Engineer: The target is a Transcription regulator AsnC/Lrp ligand binding domain-containing protein from Nitrososphaerota: MEKSSVTYAPPEAAFIMINCEMGYELSVEEELRNITGITEIERTIGNYDIVAKVEVQSVKTLRDIITFKIRRIKEVRSTTTLMCIDSTLPMIAQ

The starting antibody, numbered sequentially along each chain, is: VH: EVQLVESGGGLVKPGGSLKLSCAASGFTFGKFGMSWVRQTPEKRLELVAHIMRGTNKQYYPDTVKGRFTISRDNAKNTLYLQMSSLKSEDTAMYYCTRVPYNTFAMAYWGQGTTLTVSS VL: DIVMTQSHKFMSTSVGDRVSITCKASQDTLEFAAWYQQRPGQSPKLLIYSASNRFTGVPDRFTGSGSGTDFTFTISSVQAEDLAVYYCQQHYDTPFTFGGGTKLEIK

Co-folded model of the target and the binder:
Amino acid sequence: MEKSSVTYAPPEAAFIMINCEMGYELSVEEELRNITGITEIERTIGNYDIVAKVEVQSVKTLRDIITFKIRRIKEVRSTTTLMCIDSTLPMIAQ
Amino acid sequence: EVQLVESGGGLVKPGGSLKLSCAASGFTFGKFGMSWVRQTPEKRLELVAHIMRGTNKQYYPDTVKGRFTISRDNAKNTLYLQMSSLKSEDTAMYYCTRVPYNTFAMAYWGQGTTLTVSS
Amino acid sequence: DIVMTQSHKFMSTSVGDRVSITCKASQDTLEFAAWYQQRPGQSPKLLIYSASNRFTGVPDRFTGSGSGTDFTFTISSVQAEDLAVYYCQQHYDTPFTFGGGTKLEIK
């Protein structure tokens, strides 16, 4: 995190729930880590195989990352987007 | 404060090997991707290695693929670049960098360490 | 690889002037361009990321704009300390490539 003053999250954030072709969860996770804007990635058990957090400056950029980066990974079967409630309150630098 | 300190540069003959180190402090090292960027005598900047947070995936441009290996030791807060089969074209200042917020803009740069490859 | 082209290697200006440096990407990079300043003898310093976002501590006179393939970096009122080489960089896809640099000379 940067320390110069007040730390803010980027304006737009979403969780992307991802289902992969069976057996490809690790390779999809590795591809996701190269994608600009993805700040968190977790493998999960349940209805989704991976949950990724995307933090970017605009909804247009969010859609473009999902469409042209995430969904272009070969073994990604589907994605579901949950938009985060944006917070503009200052955070204390840690 | 974020600090990155490179070391291990020097003079090496063509075909030789050298390992660079980058000591990191002031942040949780394992939570960030790291890169090596070199600056040639002609002042061109080139990313020569990138490692994702953790150690699972590494990236190299074709100019160094097969000859350079990036690695990290999260327990020691240290990034490494193992270089082999060195060529005169590898002569450069080598910078350790950190990528914040997964924007892949290199926000923090070390002071650099110089590699010279000559006969 | 995405090629970043800065068409001017040198630009000359005077204190107080507005100057703009351009950078063109060989393919769409969305908004993901960054600008760096390197003063003589120093490491590069990030000024702008994601086309228009000033990095922490960067003065207001430095701005960035553009998207896709065409990006512009502007200094609204040049100061003597702005003597440096300015590099663009795409941070959209690996390898995260740099432009060749534009040296700003202050008269």

Analyst: All structures and binding effects here are model predictions, and experiments might show something different.

Engineer: What happens with heavy-chain p.Asn56Tyr and p.Lys57His, plus light-chain p.Leu30Arg and p.Tyr92Leu?

Analyst: Computed binding goes down. In the parent, heavy-chain Lys57 forms a salt bridge with target Glu31, while light-chain Leu30 and Tyr92 rest against target Asp64 and Lys69. Heavy-chain Asn56 has no lasting contact. The variant cannot be placed reliably, so its contacts are unknown, though giving up the charge pair may contribute. The parent stays.

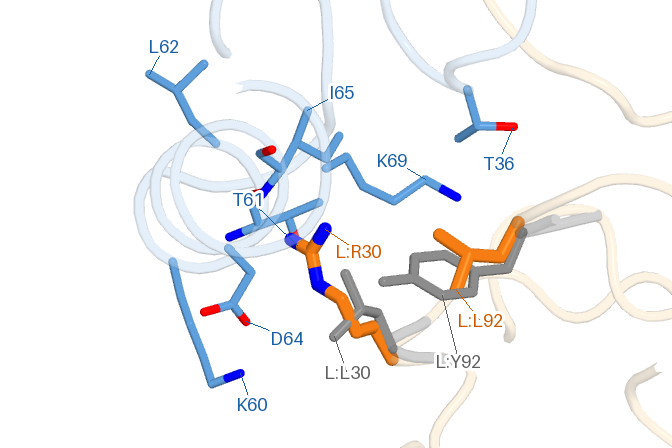
Light-chain p.Leu30Arg and p.Tyr92Leu, overlaid on the parent's pose near target Asp64 and Lys69, with old side chains gray, new ones orange and target residues blue. These views use one predicted model apiece and draw its polar contacts as dashes; the text follows the consensus of the predictions, so the two can differ.

Engineer: What about heavy-chain p.Asn102Gly alone?

Analyst: Predicted affinity holds level, so the edit is not kept. The pose shifts and side-chain contact with target Thr39 disappears, but the hydrogen bond to target Gly37 survives. That bond joins two backbones, which probably explains why glycine suffices.

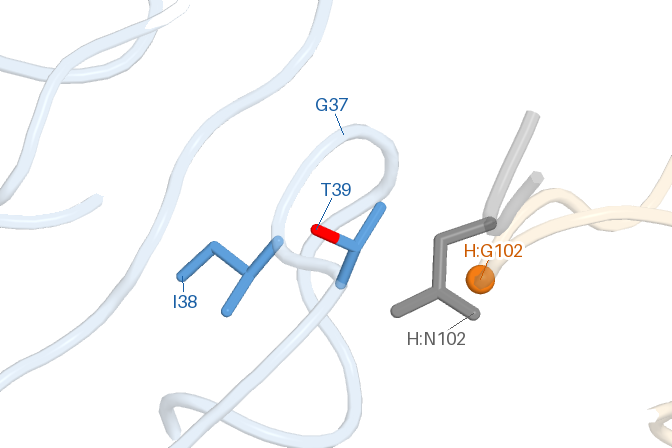
Heavy-chain p.Asn102Gly beside target Gly37, Ile38 and Thr39.

Engineer: How do light-chain p.Phe32Ile, p.Tyr49Leu and p.Asp93Leu fare?

Analyst: Predicted affinity falls, and the parent stands. Light-chain Phe32 normally lies against target Thr36, Thr61 and Ile65, and light-chain Asp93 pairs with target Lys69. Framework Tyr49 has no stable contact. Losing a broad ring or a negative charge could hurt, but the variant's placement is too uncertain to tell.

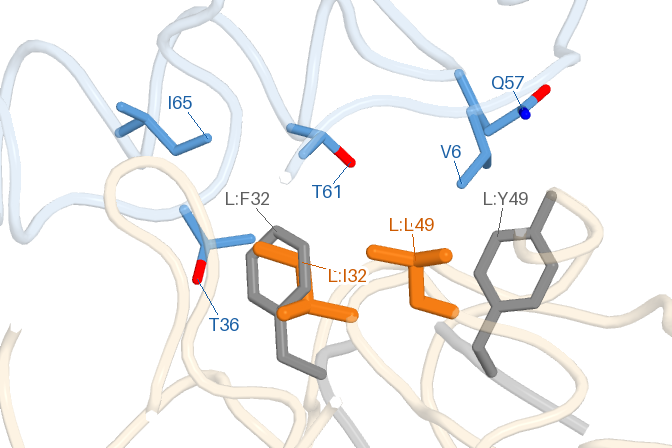
Light-chain p.Phe32Ile and p.Tyr49Leu with target Val6, Thr36, Thr61 and Ile65.

Engineer: And heavy-chain p.Met52Tyr, p.Thr55Gly, p.Asn56Ser and p.Phe104Asn?

Analyst: Computed binding hardly moves, so none is adopted. In a shifted pose, heavy-chain Tyr52 reaches target Glu30 and Glu31 as well as methionine's partner, Asn34. Heavy-chain Ser56 gains a hydrogen bond to target Glu30, while position 55 stays out of contact. Heavy-chain Asn104 trades ring packing for hydrogen bonds to target Thr36 and the Asn34 backbone. Gains and losses may cancel.

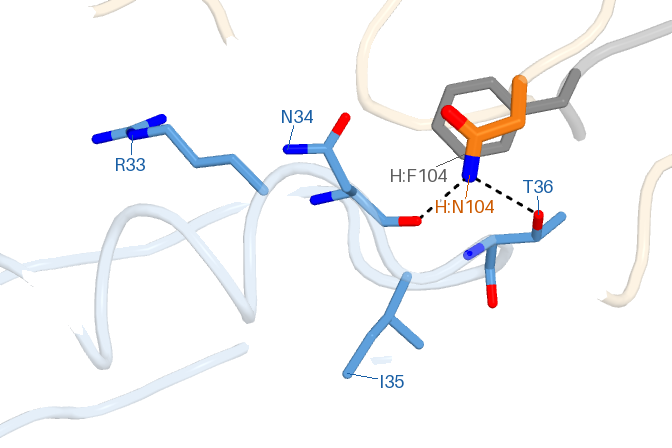
Heavy-chain p.Phe104Asn next to target Asn34, Ile35 and Thr36.

Engineer: What comes of heavy-chain p.Tyr108Gln with light-chain p.Phe55Gln, p.Asp93Gly and p.Phe96Ser?

Analyst: Computed binding goes down, with no dependable pose, and the set is dropped. Only light-chain Asp93 has a steady partner in the parent, target Lys69. The three aromatic residues may support the antibody's own loops and chain pairing, so the cause could lie away from the interface.

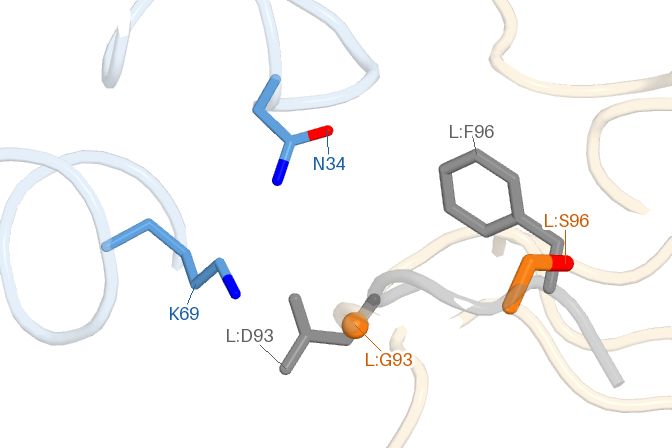
Light-chain p.Asp93Gly and p.Phe96Ser with target Asn34 and Lys69.

Engineer: Take heavy-chain p.Asn102Gly and p.Thr103Tyr with light-chain p.Ser52Asn and p.Tyr92Trp. What follows?

Analyst: Predicted affinity rises, and all four enter the new parent. Heavy-chain Gly102 keeps the backbone bond to target Gly37. Heavy-chain Thr103 offered a backbone bond to target Thr36, whereas tyrosine covers target Gly37 and Thr39 and hydrogen-bonds to the Glu55 backbone. Light-chain position 52, previously unengaged, bonds to target Gln57. Light-chain Trp92 retains the contacts with target Lys69 and adds Thr36 and Ile65.

As the pose adjusts, heavy-chain Tyr101 meets target Thr39, and light-chain His91 loses its bond to target Thr36. The larger rings plausibly bury more surface, but no single edit can take the credit.

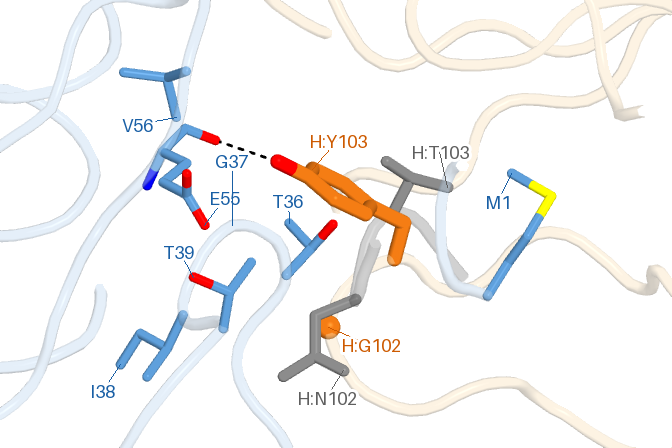
Heavy-chain p.Asn102Gly and p.Thr103Tyr near target Gly37, Thr39 and Glu55.

Engineer: From that parent, what do heavy-chain p.Thr55Ser, p.Gly102His and p.Phe104Asn do?

Analyst: They leave predicted affinity about where it is and are set aside. Heavy-chain Ser55 loses threonine's contact with target Glu30, and Asn104 only grazes the target Asn34 to Thr36 stretch that phenylalanine covers. Heavy-chain His102 keeps the backbone bond and adds target Thr39, but in the altered pose heavy-chain Tyr103 lets go of target Thr39 and Glu55. These contacts do not explain the level result.

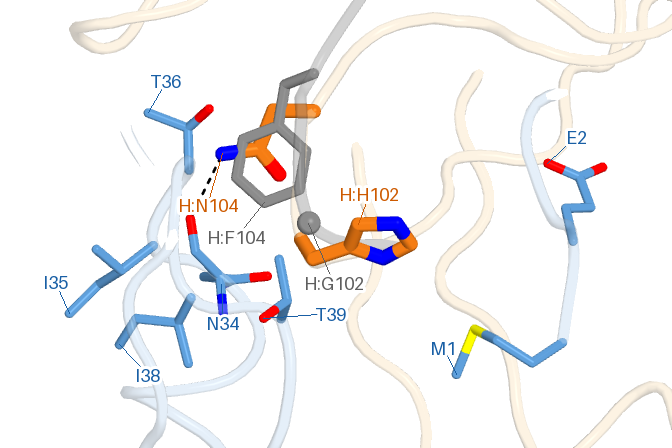
Heavy-chain p.Gly102His and p.Phe104Asn with target Asn34, Thr36 and Thr39.

Engineer: Suppose the edits are heavy-chain p.Tyr101Gln with light-chain p.Asn53Lys and p.Asp93Ser?

Analyst: Computed binding is essentially unchanged, as is the parent. Heavy-chain Gln101 gives up tyrosine's hydrogen bond and packing with target Arg33 and just brushes Thr39. Light-chain Ser93 loses the salt bridge to target Lys69. Possibly in compensation, light-chain Lys53 makes fuller contact with target Gln57, and the pose shifts to restore the bond from light-chain His91 to target Thr36. The salt bridge appears dispensable in this combination.

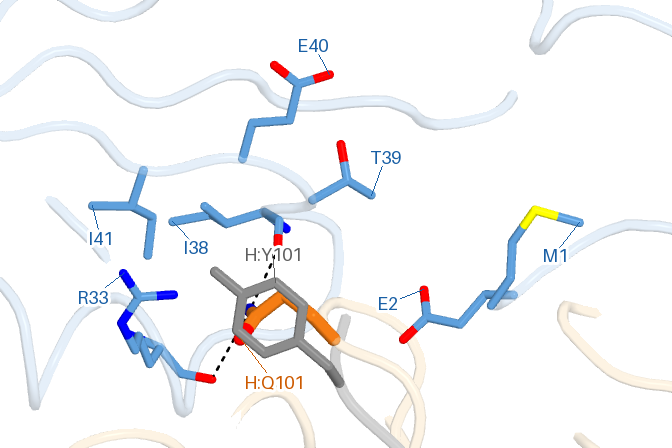
Heavy-chain p.Tyr101Gln beside target Arg33 and Thr39.

Engineer: Does heavy-chain p.Met52Lys make a difference?

Analyst: Predicted affinity stays flat, and methionine remains. Both long, flexible side chains lean on target Asn34, and the added charge finds no salt bridge, even with target Glu31 nearby.

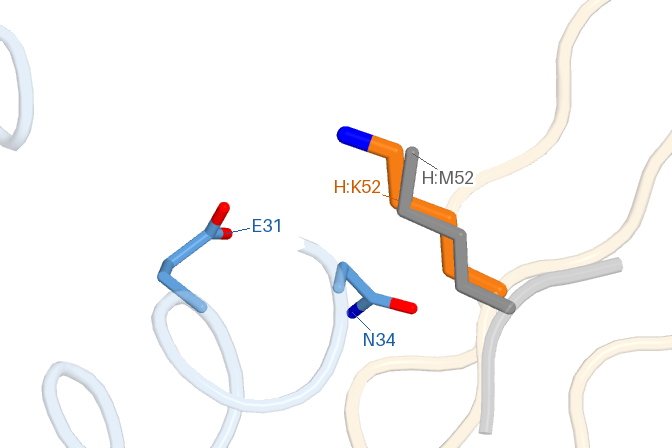
Heavy-chain p.Met52Lys near target Glu31 and Asn34.

Engineer: What about heavy-chain p.Tyr101Arg and p.Phe104Leu with light-chain p.Trp92Tyr?

Analyst: Predicted affinity falls, so the parent carries on. Heavy-chain Arg101 loses tyrosine's hold on target Arg33 and Thr39, perhaps through repulsion between the arginines. Heavy-chain Leu104 keeps target Asn34 and Thr36 but not Ile35. Light-chain Tyr92 holds only target Lys69, surrendering Thr36 and Ile65. The pose also moves, separating light-chain Glu31 from target Val56. Any of these losses could contribute.

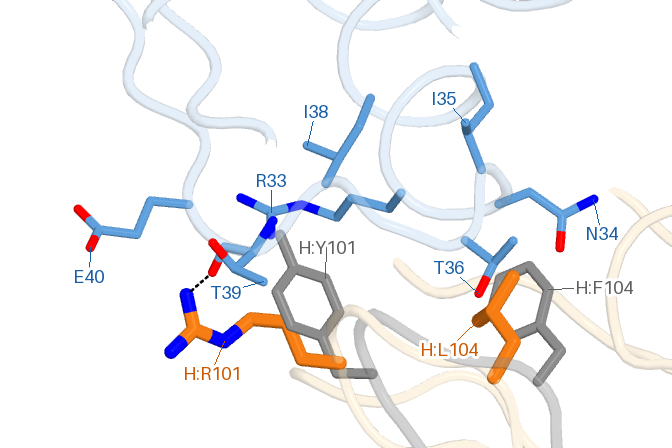
Heavy-chain p.Tyr101Arg and p.Phe104Leu with target Arg33, Asn34, Thr36 and Thr39.

Engineer: And heavy-chain p.Met52Leu and p.Tyr103Leu with light-chain p.Asn53Asp and p.Trp92Tyr?

Analyst: Computed binding goes down, and none is retained. In a changed pose, heavy-chain Leu103 loses tyrosine's contacts with target Gly37, Thr39 and Glu55, merely skimming Thr36. Light-chain Tyr92 keeps only its packing against target Lys69. Heavy-chain position 52 moves from target Asn34 to Arg33, and light-chain position 53 stays marginal. Both steps containing p.Trp92Tyr lose ground, suggesting that the larger ring matters, although neither isolates it.

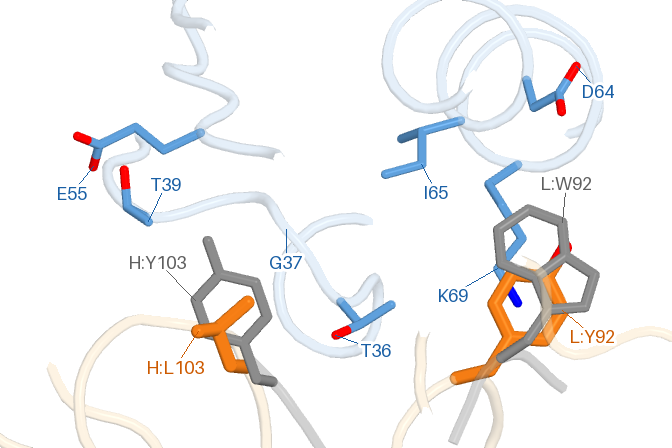
Heavy-chain p.Tyr103Leu and light-chain p.Trp92Tyr with target Thr36, Thr39, Glu55, Ile65 and Lys69.

Engineer: How does heavy-chain p.Thr55Ile do?

Analyst: There is no clear change in predicted affinity, so threonine stays. It sits against target Glu30, while isoleucine makes only glancing contact with target Ser27 and Glu30. This polar spot seems to contribute little with either residue.

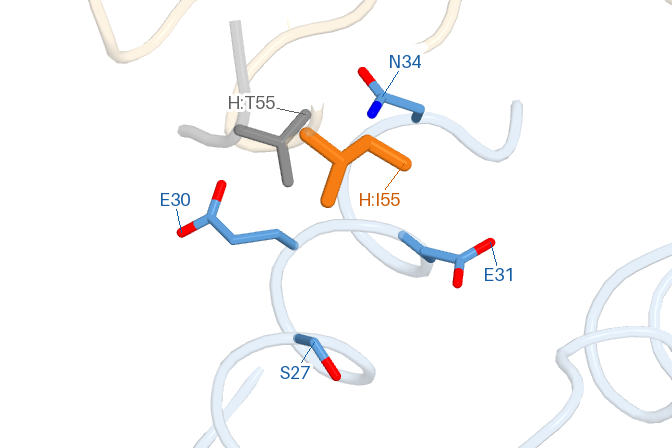
Heavy-chain p.Thr55Ile near target Ser27 and Glu30.

Engineer: What is the effect of heavy-chain p.Arg53Leu?

Analyst: Computed binding holds steady, and the edit is left behind. Leucine preserves contact with target Arg33 while removing a positive charge beside it. That repulsion is presumably weak, perhaps screened by water.

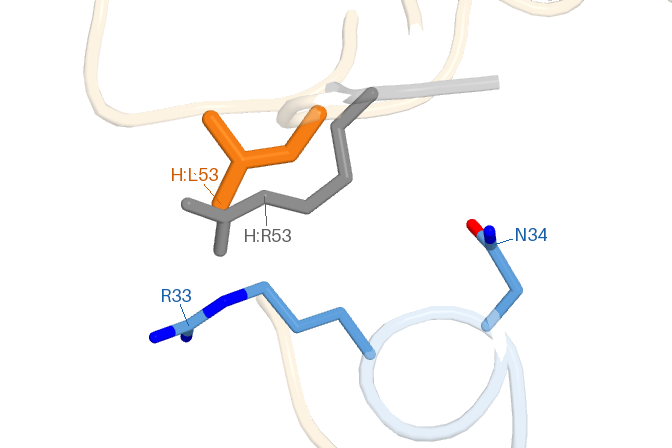
Heavy-chain p.Arg53Leu beside target Arg33 and Asn34.

Engineer: And light-chain p.Leu30Asn?

Analyst: Computed binding goes up, making this the parent. Leucine simply rests on target Thr61 and Asp64. Asparagine keeps both contacts and hydrogen-bonds to target Lys60, Thr61 and Asp64, while light-chain Trp92 now reaches Asp64 too. This single edit accounts for the gain, probably because an amide can both donate and accept hydrogen bonds on this polar helix face.

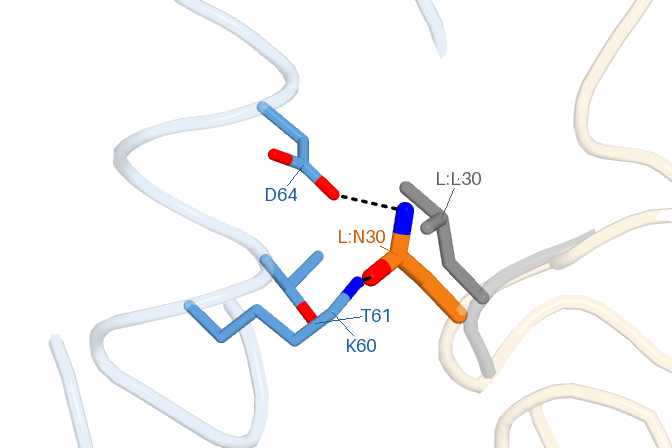
Light-chain p.Leu30Asn with target Lys60, Thr61 and Asp64.

Engineer: What do heavy-chain p.Met52Tyr, p.Asn56Ser and p.Phe104Met bring?

Analyst: Predicted affinity rises, and the three join the parent. Locally, little explains it: heavy-chain Tyr52 still meets target Asn34, Ser56 has no regular partner, and Met104 covers target Asn34 and Thr36 but not Ile35. The new contacts are at the target's N-terminal tail, where heavy-chain Phe32 meets Ser5, Pro100 meets Val6, and Arg53 forms a salt bridge with Glu2. The effect may be indirect and belongs to the group.

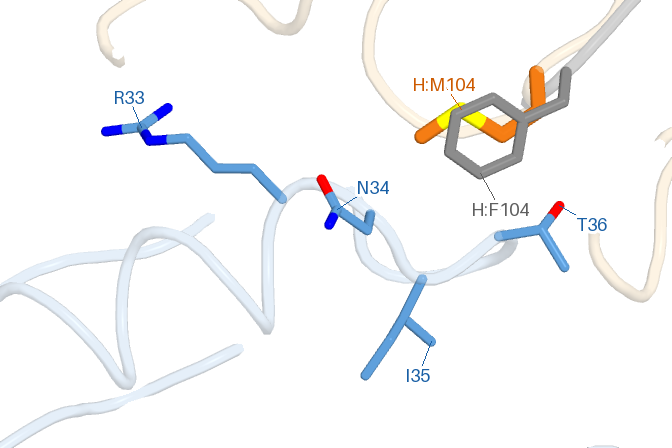
Heavy-chain p.Phe104Met next to target Asn34, Ile35 and Thr36.

Engineer: What if that is followed by heavy-chain p.Met104Asn?

Analyst: Computed binding goes down, so methionine stays. The shorter, polar asparagine scarcely reaches target Asn34 and Thr36, and the three new tail contacts vanish. Lost packing is a plausible cause in this parent. Asparagine is tolerated in two earlier combinations, so its cost seems to depend on the surrounding residues.

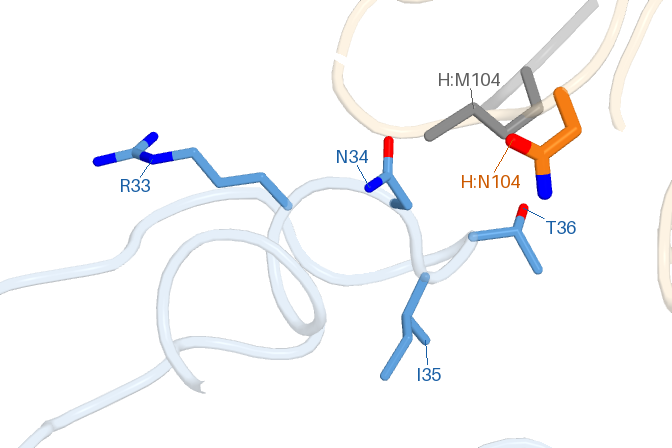
Heavy-chain p.Met104Asn beside target Asn34 and Thr36.

Engineer: How about light-chain p.Asn53Val?

Analyst: Predicted affinity is much the same, and the parent is kept. Valine retains asparagine's packing against target Tyr8 but cannot hydrogen-bond to it. Heavy-chain Tyr101 gains a bond to the target Ile41 backbone. The same three tail contacts disappear without a net penalty, which cautions against giving them much weight.

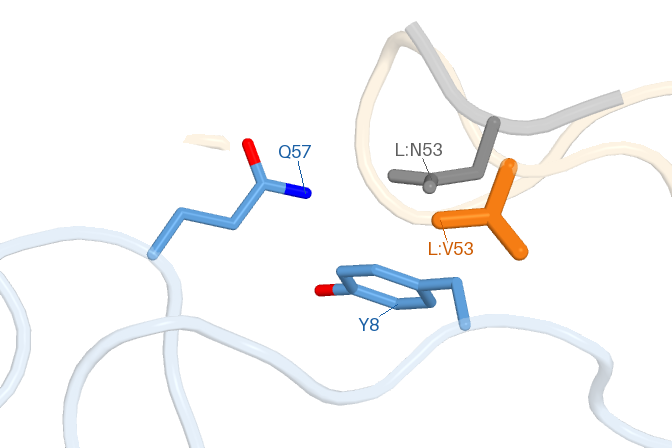
Light-chain p.Asn53Val with target Tyr8 and Gln57.

Engineer: Which design comes out best overall?

Analyst: The current parent, whose predicted affinity is far above the start's, with a confidently modelled interface. It carries heavy-chain p.Met52Tyr, p.Asn56Ser, p.Asn102Gly, p.Thr103Tyr and p.Phe104Met, and light-chain p.Leu30Asn, p.Ser52Asn and p.Tyr92Trp.

Its sequence is: VH: EVQLVESGGGLVKPGGSLKLSCAASGFTFGKFGMSWVRQTPEKRLELVAHIYRGTSKQYYPDTVKGRFTISRDNAKNTLYLQMSSLKSEDTAMYYCTRVPYGYMAMAYWGQGTTLTVSS VL: DIVMTQSHKFMSTSVGDRVSITCKASQDTNEFAAWYQQRPGQSPKLLIYSANNRFTGVPDRFTGSGSGTDFTFTISSVQAEDLAVYYCQQHWDTPFTFGGGTKLEIK

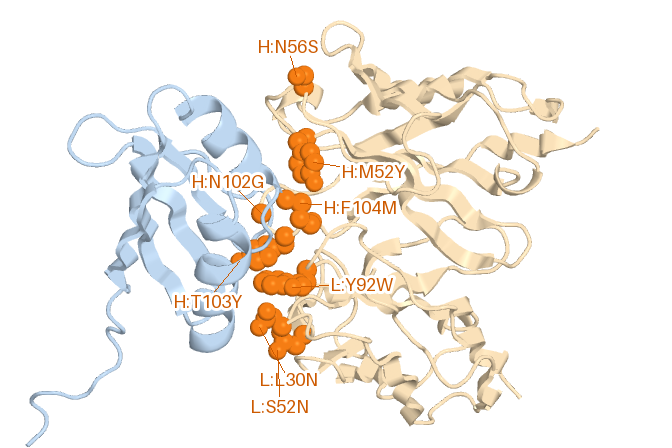
The whole final complex, with the target pale blue, the binder pale orange and side chains that differ from the start as orange spheres.

Engineer: So what does this target want from a binder?

Analyst: The predictions favor coverage of target Asn34 to Thr39 and the helix face from Lys60 to Lys69. On the heavy chain, that means a backbone bond from position 102 to target Gly37, tyrosine at 103 reaching target Thr39 and Glu55, and methionine at 104 against target Asn34 and Thr36. On the light chain, they favor asparagine at 30 for hydrogen bonds, with Phe32 and Trp92 over target Thr36 and Ile65. Only light-chain Asn30 and heavy-chain Met104 have support from single edits.

The salt bridges from heavy-chain Lys57 to target Glu31 and light-chain Asp93 to target Lys69 persist, though neither is shown to be essential. Single edits at heavy-chain 52, 53 and 55 and light-chain 53 change little. The predictions argue against leucine at light-chain 30 and asparagine at heavy-chain 104 in this design and, less directly, against shrinking the rings at heavy-chain 103 and light-chain 32 and 92.